# Fitting a nanobody to an antitoxin domain

How does a binder cover a greasy helical surface while satisfying the charges around it? This site mixes alanine, isoleucine and leucine with lysine, arginine and acidic residues, which are costly to bury without a partner. The target is an antitoxin Xre/MbcA/ParS toxin-binding domain-containing protein from Pseudoalteromonas, and the binder is a nanobody (VHH). All structures and outcomes here are computed predictions, not laboratory measurements.

Target sequence: MDKHTNNILQQDPRKAARIALKVFLNIMDAWGVNLEQRQVFLSSPDRNEFEQWQQGNVESMNRDVIIRISYIIGIYKGLGLIFNDRSMADEWVNKPNKEFNDQSALEFMLGGDIEQLKQVREFVDGPFNFS

Starting nanobody: QVQLQESGGGLVQAGGSLRLSCTVSGRIFIFSPLGWFRQAAGKGREFVAAMSWSGGTTYHTDSVKGRFTISKDSAKNTMYLQMNSLKPEDTAVYYCAHWLFDFGLGLEEFYQNWGQGTQVTVSS

Modelled complex:
Amino acid sequence: MDKHTNNILQQDPRKAARIALKVFLNIMDAWGVNLEQRQVFLSSPDRNEFEQWQQGNVESMNRDVIIRISYIIGIYKGLGLIFNDRSMADEWVNKPNKEFNDQSALEFMLGGDIEQLKQVREFVDGPFNFS
Amino acid sequence: QVQLQESGGGLVQAGGSLRLSCTVSGRIFIFSPLGWFRQAAGKGREFVAAMSWSGGTTYHTDSVKGRFTISKDSAKNTMYLQMNSLKPEDTAVYYCAHWLFDFGLGLEEFYQNWGQGTQVTVSS
Repeated sequence: MDKHTNNILQQDPRKAARIALKVFLNIMDAWGVNLEQRQVFLSSPDRNEFEQWQQGNVESMNRDVIIRISYIIGIYKGLGLIFNDRSMADEWVNKPNKEFNDQSALEFMLGGDIEQLKQVREFVDGPFNFS
Repeated sequence: QVQLQESGGGLVQAGGSLRLSCTVSGRIFIFSPLGWFRQAAGKGREFVAAMSWSGGTTYHTDSVKGRFTISKDSAKNTMYLQMNSLKPEDTAVYYCAHWLFDFGLGLEEFYQNWGQGTQVTVSS
């Protein structure tokens, strides 16, 4: 995903968290996700911490946040494999989908439960699951 | 949900070989690496080797490069660590692990799941 993967054995948790957050924030920009919605994705960290994260400043992330970010990154990457055009991939999350009760994937994920993020991740992975 | 089960550990003489297996039950996401950590007595955990579930990219720590080979059998949902030219310093509990990201592989915070571990003991 990020060119920082050359730092594969990074053992500085603060630096790794900043990488994950930066990728997440870039995806939020690409999908047109506003600030309030981003707080839902991250399980609404406290107000001061969230403002710091928006500036790219992060001290640590709890496990729930890390998993949520991993699902979002996985969805973004999977859509890039499905679509030849990045703009079409980015638009997909905003289009109504019968799998999500005629909500968009974005609307479905904004229900706030980590399981909803996982379900969208599983749906996007489906074309590439050969089991 | 996802369960990892290690096998293949044991006692082996220096210079010998051993193959560890990790059987996966449940769903592994296409971009999430699967691999191995180890922990010697009295020491911290250390990354050993990993591969992307797509099988295209492998990663090894320097101390095992050229001696250990990671591979998978997708039909059996099993990952292997072939360990050759074993040294006493390879003695450790080996854990199969499933990562959330393809970076920060040395960080416990970035594991999704890991198994219970299997002991490898290399006698001199």

Numbering is sequential along each chain and follows no antibody scheme. Each design is made from, and compared with, the best so far, called the incumbent. Substitutions are always in the nanobody.

## I30A+F103G

With I30A in CDR1 and F103G in CDR3, predicted binding is sharply reduced. In the incumbent, I30 rests against target D125 and F128, while F103 covers target I19 and A20. The variant has no reliable bound arrangement. Losing hydrophobic bulk is a plausible cause, but the two effects cannot be separated.

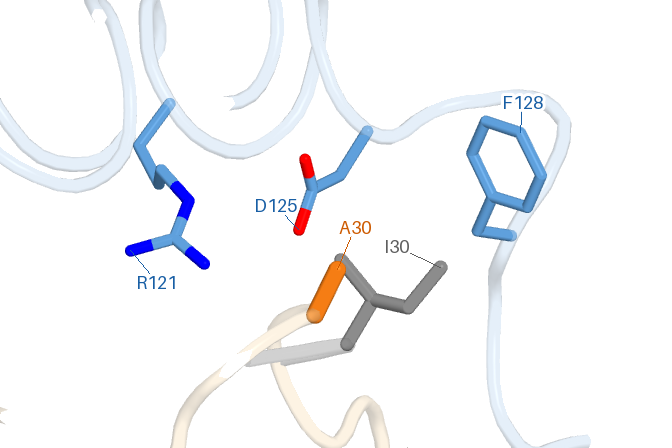
I30A beside target R121, D125 and F128, with the old side chain gray, the new one orange and target residues blue. Only one of the repeated predictions is pictured each time, with dashes for its possible hydrogen bonds; some don't hold up in repeat predictions, and the text doesn't count them.

## F31S

F31S in CDR1 leaves predicted binding essentially unchanged. The phenylalanine lies across target K77, G78 and L81; serine keeps the K77 contact and hydrogen-bonds to target R121. The polar interaction may offset the lost packing. F31 stays.

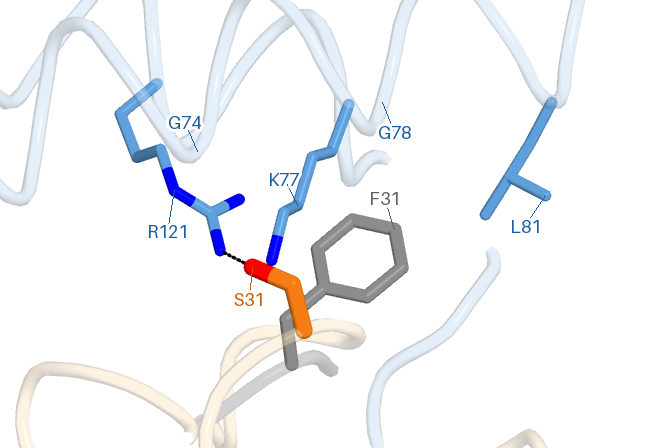
F31S with target G74, K77, G78, L81 and R121.

## Y111S

Y111S in CDR3 underperforms badly in silico. Y111 hydrogen-bonds to target R63 through its backbone, which serine could also do, yet the variant cannot be placed with confidence. That contact does not explain the loss; perhaps the side chain supports the loop's shape.

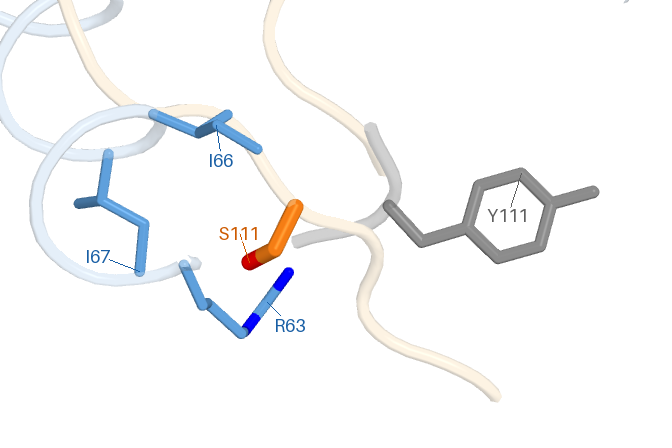
Y111S laid onto the incumbent's pose, near target R63, I66 and I67.

## I30M

I30M is predicted to bind about as well as the incumbent. Methionine preserves the packing against target D125 and F128 and the backbone bond to D125. It also reaches target L81 and adds a backbone bond to target R121. These extra contacts bring no evident advantage, so I30 remains.

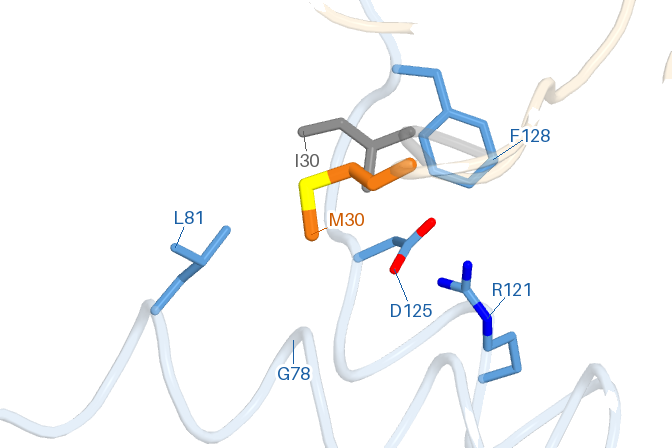
I30M among target G78, L81, R121, D125 and F128.

## G104P+L107I

The CDR3 pair G104P+L107I is predicted to diminish binding greatly. G104 originally shares a backbone hydrogen bond with target I8, and L107 touches target Q11, D12 and P13. No dependable pose emerges afterward. Proline restricts the backbone and lacks an amide hydrogen, while isoleucine branches closer to the main chain than leucine, so either could disturb the loop.

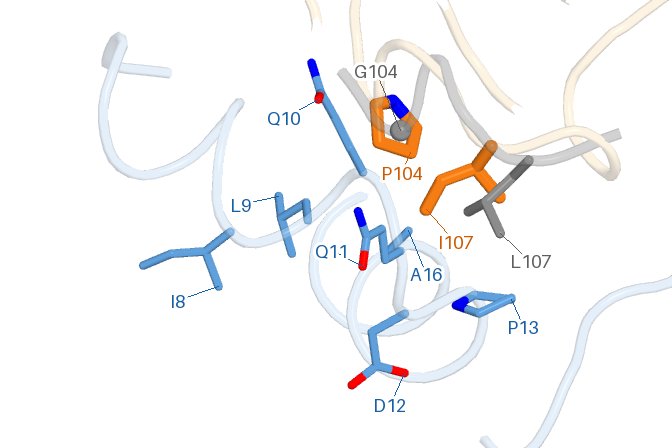
G104P+L107I alongside target I8 through P13 and A16.

## D102I

Predicted affinity decreases steeply with D102I in CDR3. Aspartate forms a salt bridge with target K77, whereas the isoleucine variant finds no convincing placement. A hydrocarbon cannot balance the lysine's charge, which suggests that this pairing helps anchor the loop.

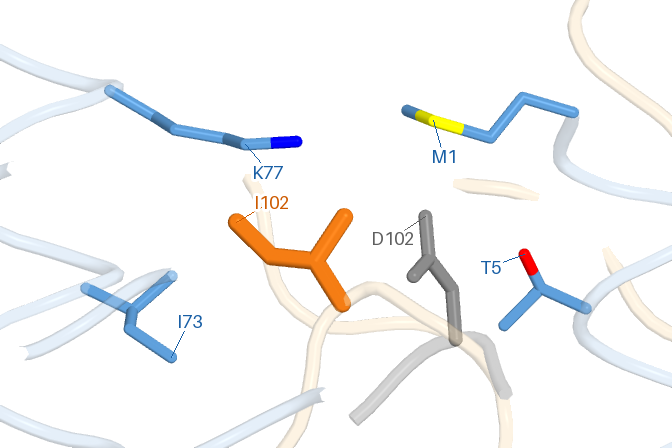
D102I with target M1, T5, I73 and K77.

## F101I

F101I in CDR3 makes little difference to predicted binding. The ring spans target A20, I66, I69, S70 and I73, while isoleucine reaches only S70 and I73. New contacts elsewhere, including a salt bridge from nanobody R27 to target D125, may compensate. The starting design remains the incumbent.

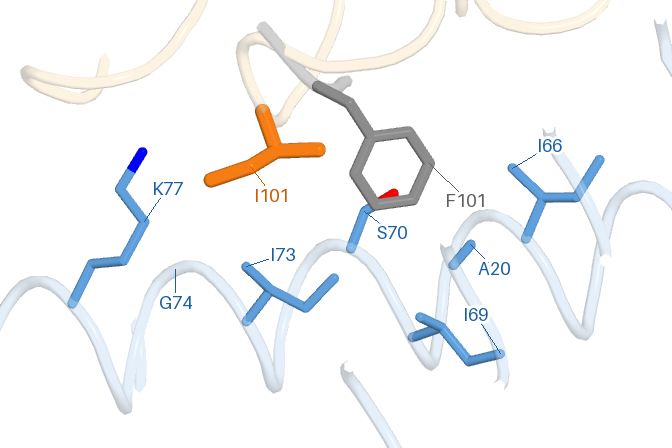
F101I facing target A20, I66, I69, S70 and I73.

## T57D+Y111V

T57D in CDR2 and Y111V in CDR3 together outperform the incumbent in silico, and both are carried forward. Position 57 has no persistent target contact before or after, and valine keeps the backbone bond to target R63. Elsewhere, nanobody N77 gains contact with target F130.

These contacts leave the gain largely unexplained, and neither substitution can be credited alone. The contrast with Y111S hints that a nonpolar side chain at 111 supports the loop, even without a ring.

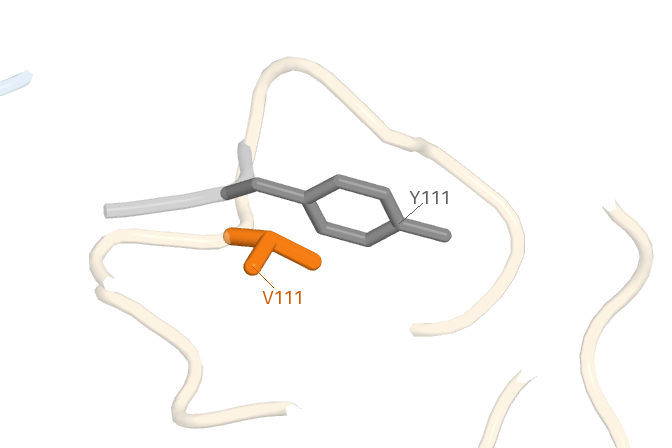
Y111V, with no target residue near enough to draw.

## I30R

Predicted affinity holds roughly steady with I30R. Arginine retains the incumbent's backbone bonds to target R121 and D125 and its contact with target F128. It also touches target L81 and replaces packing on D125 with a salt bridge. The cost of stripping water from the charges may cancel that benefit, and the substitution is dropped.

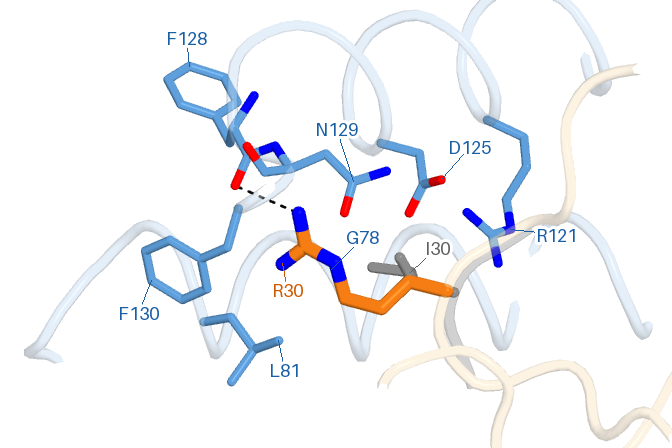
I30R near target L81, R121, D125 and F128.

## G106D

G106D in CDR3 is predicted to bind worse. Glycine only grazes target L9, Q10 and Q11; aspartate presses against L9 and Q10 and hydrogen-bonds to the Q10 backbone. However, the pose shifts, and nanobody I30, F31 and N77 lose contact with target F128, G78 and F130, respectively. The local gain appears to cost fit elsewhere, so glycine stays.

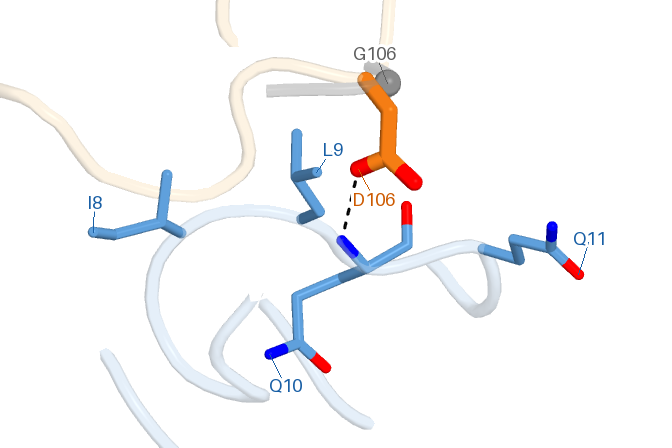
G106D next to target I8, L9, Q10 and Q11.

## P33A

With P33A in CDR1, predicted binding is improved, giving a new incumbent. Neither proline nor alanine consistently touches the target, so the effect is probably indirect, perhaps through a less constrained backbone. Nanobody L100 gains packing against target Y71 and a backbone bond to target R121, and nanobody F101 meets target K77. Some contacts with target A20 and F130 disappear.

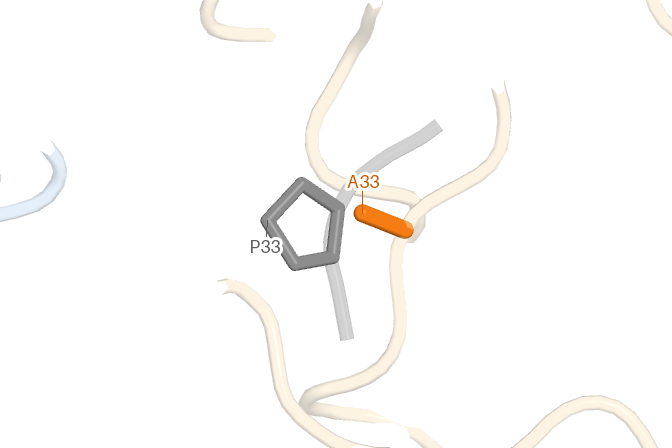
P33A, with no target residue close enough to show.

## F110Y

F110Y in CDR3 is about neutral for predicted binding and is not kept. Both rings sit against target A16 and I66, and tyrosine adds a hydrogen bond to the backbone of target A17. That bond may merely replace one the hydroxyl would make with water.

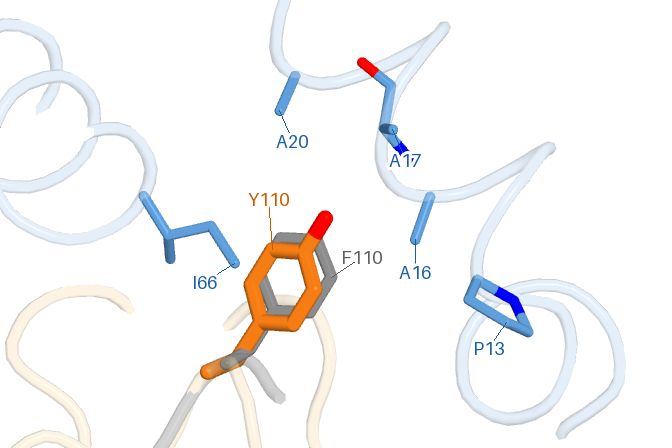
F110Y with target P13, A16, A17, A20 and I66.

## G104F

G104F is predicted to boost binding and joins the incumbent. By this stage G104 merely brushes target Q10, whereas phenylalanine settles against target A16, A20 and I66. Alanines leave room for a ring, and covering this nonpolar patch probably outweighs the contacts lost by nanobody L100 and F101. The earlier result with G104P+L107I therefore does not mean that glycine is always required here.

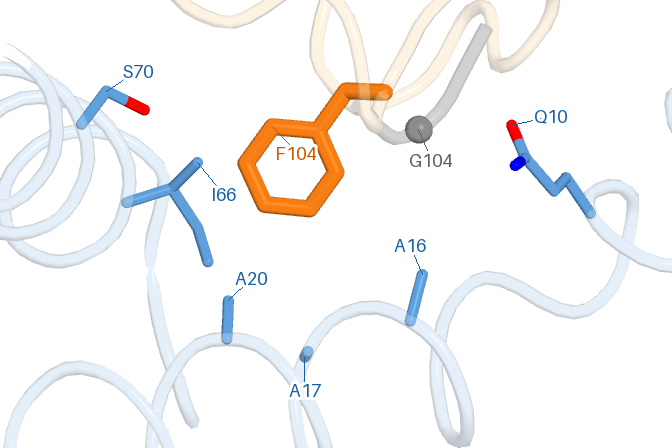
G104F against target Q10, A16, A17, A20, I66 and S70.

## F29I

Predicted affinity decreases with F29I in CDR1. Phenylalanine lies along target R121, E122 and D125, but isoleucine holds only R121, and nanobody R27 loses its salt bridge to target D125. Charged side chains have hydrocarbon stems, which a broad ring seems to cover better. F29 is retained.

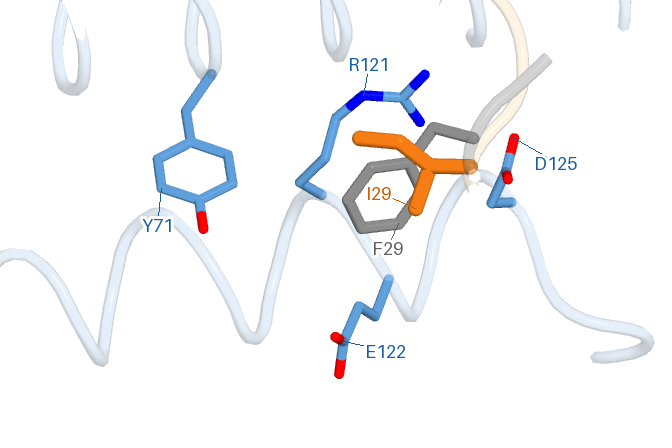
F29I beside target Y71, R121, E122 and D125.

## Q112R

After Q112R in CDR3, predicted binding is about the same, and the incumbent stands. Arginine keeps glutamine's backbone bond to target R63 and adds packing against target I67. It also brings a positive charge near R63, while the bridge from nanobody R27 to target D125 is lost. These effects may balance out.

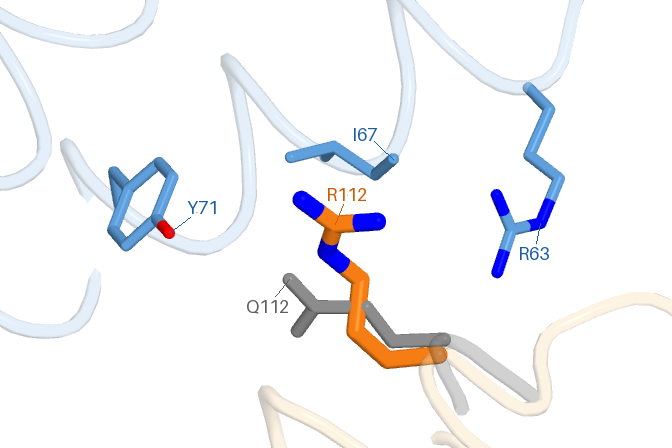
Q112R with target R63, I67 and Y71.

## The resulting nanobody

The best design overall is P33A+T57D+G104F+Y111V. It is predicted to bind far better than the start, with a confidently modelled interface.

Final sequence: QVQLQESGGGLVQAGGSLRLSCTVSGRIFIFSALGWFRQAAGKGREFVAAMSWSGGDTYHTDSVKGRFTISKDSAKNTMYLQMNSLKPEDTAVYYCAHWLFDFFLGLEEFVQNWGQGTQVTVSS

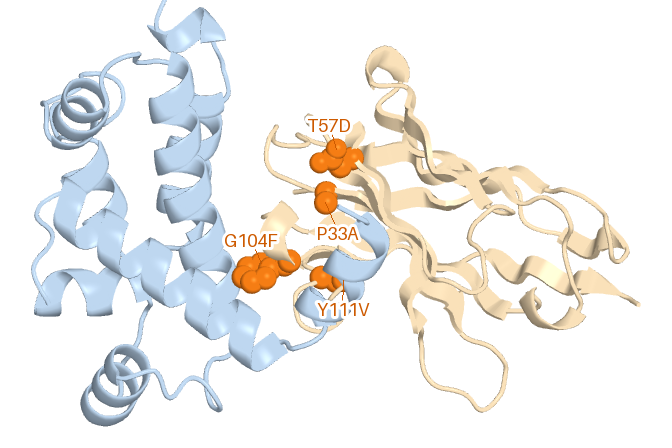
The final complex, with the target pale blue, the nanobody pale orange and side chains that differ from the start as orange spheres.

## What this target wants

The predictions favor a hydrophobic CDR3 spread over the target's helices. Nanobody F103, F104 and F110 cover the patch formed by target P13, A16, I19, A20 and I66, while nanobody L100 and F101 cover target S70, Y71 and I73. Aspartate is favored over isoleucine at nanobody position 102, probably because it can pair with target K77. The backbone of nanobody residues 109, 111 and 112 holds target R63, and a nonpolar side chain at 111 appears to suit that arrangement.

In CDR1, the predictions favor a ring at 29, alanine over proline at 33, and keeping R27 near target D125. Positions 30 and 31 tolerate some variety, as do 101, 110 and 112 in CDR3, so an added polar contact is not enough reason to keep a substitution. The changes to avoid, as modelled, are F29I, D102I, G106D and Y111S, along with the pairs I30A+F103G and G104P+L107I.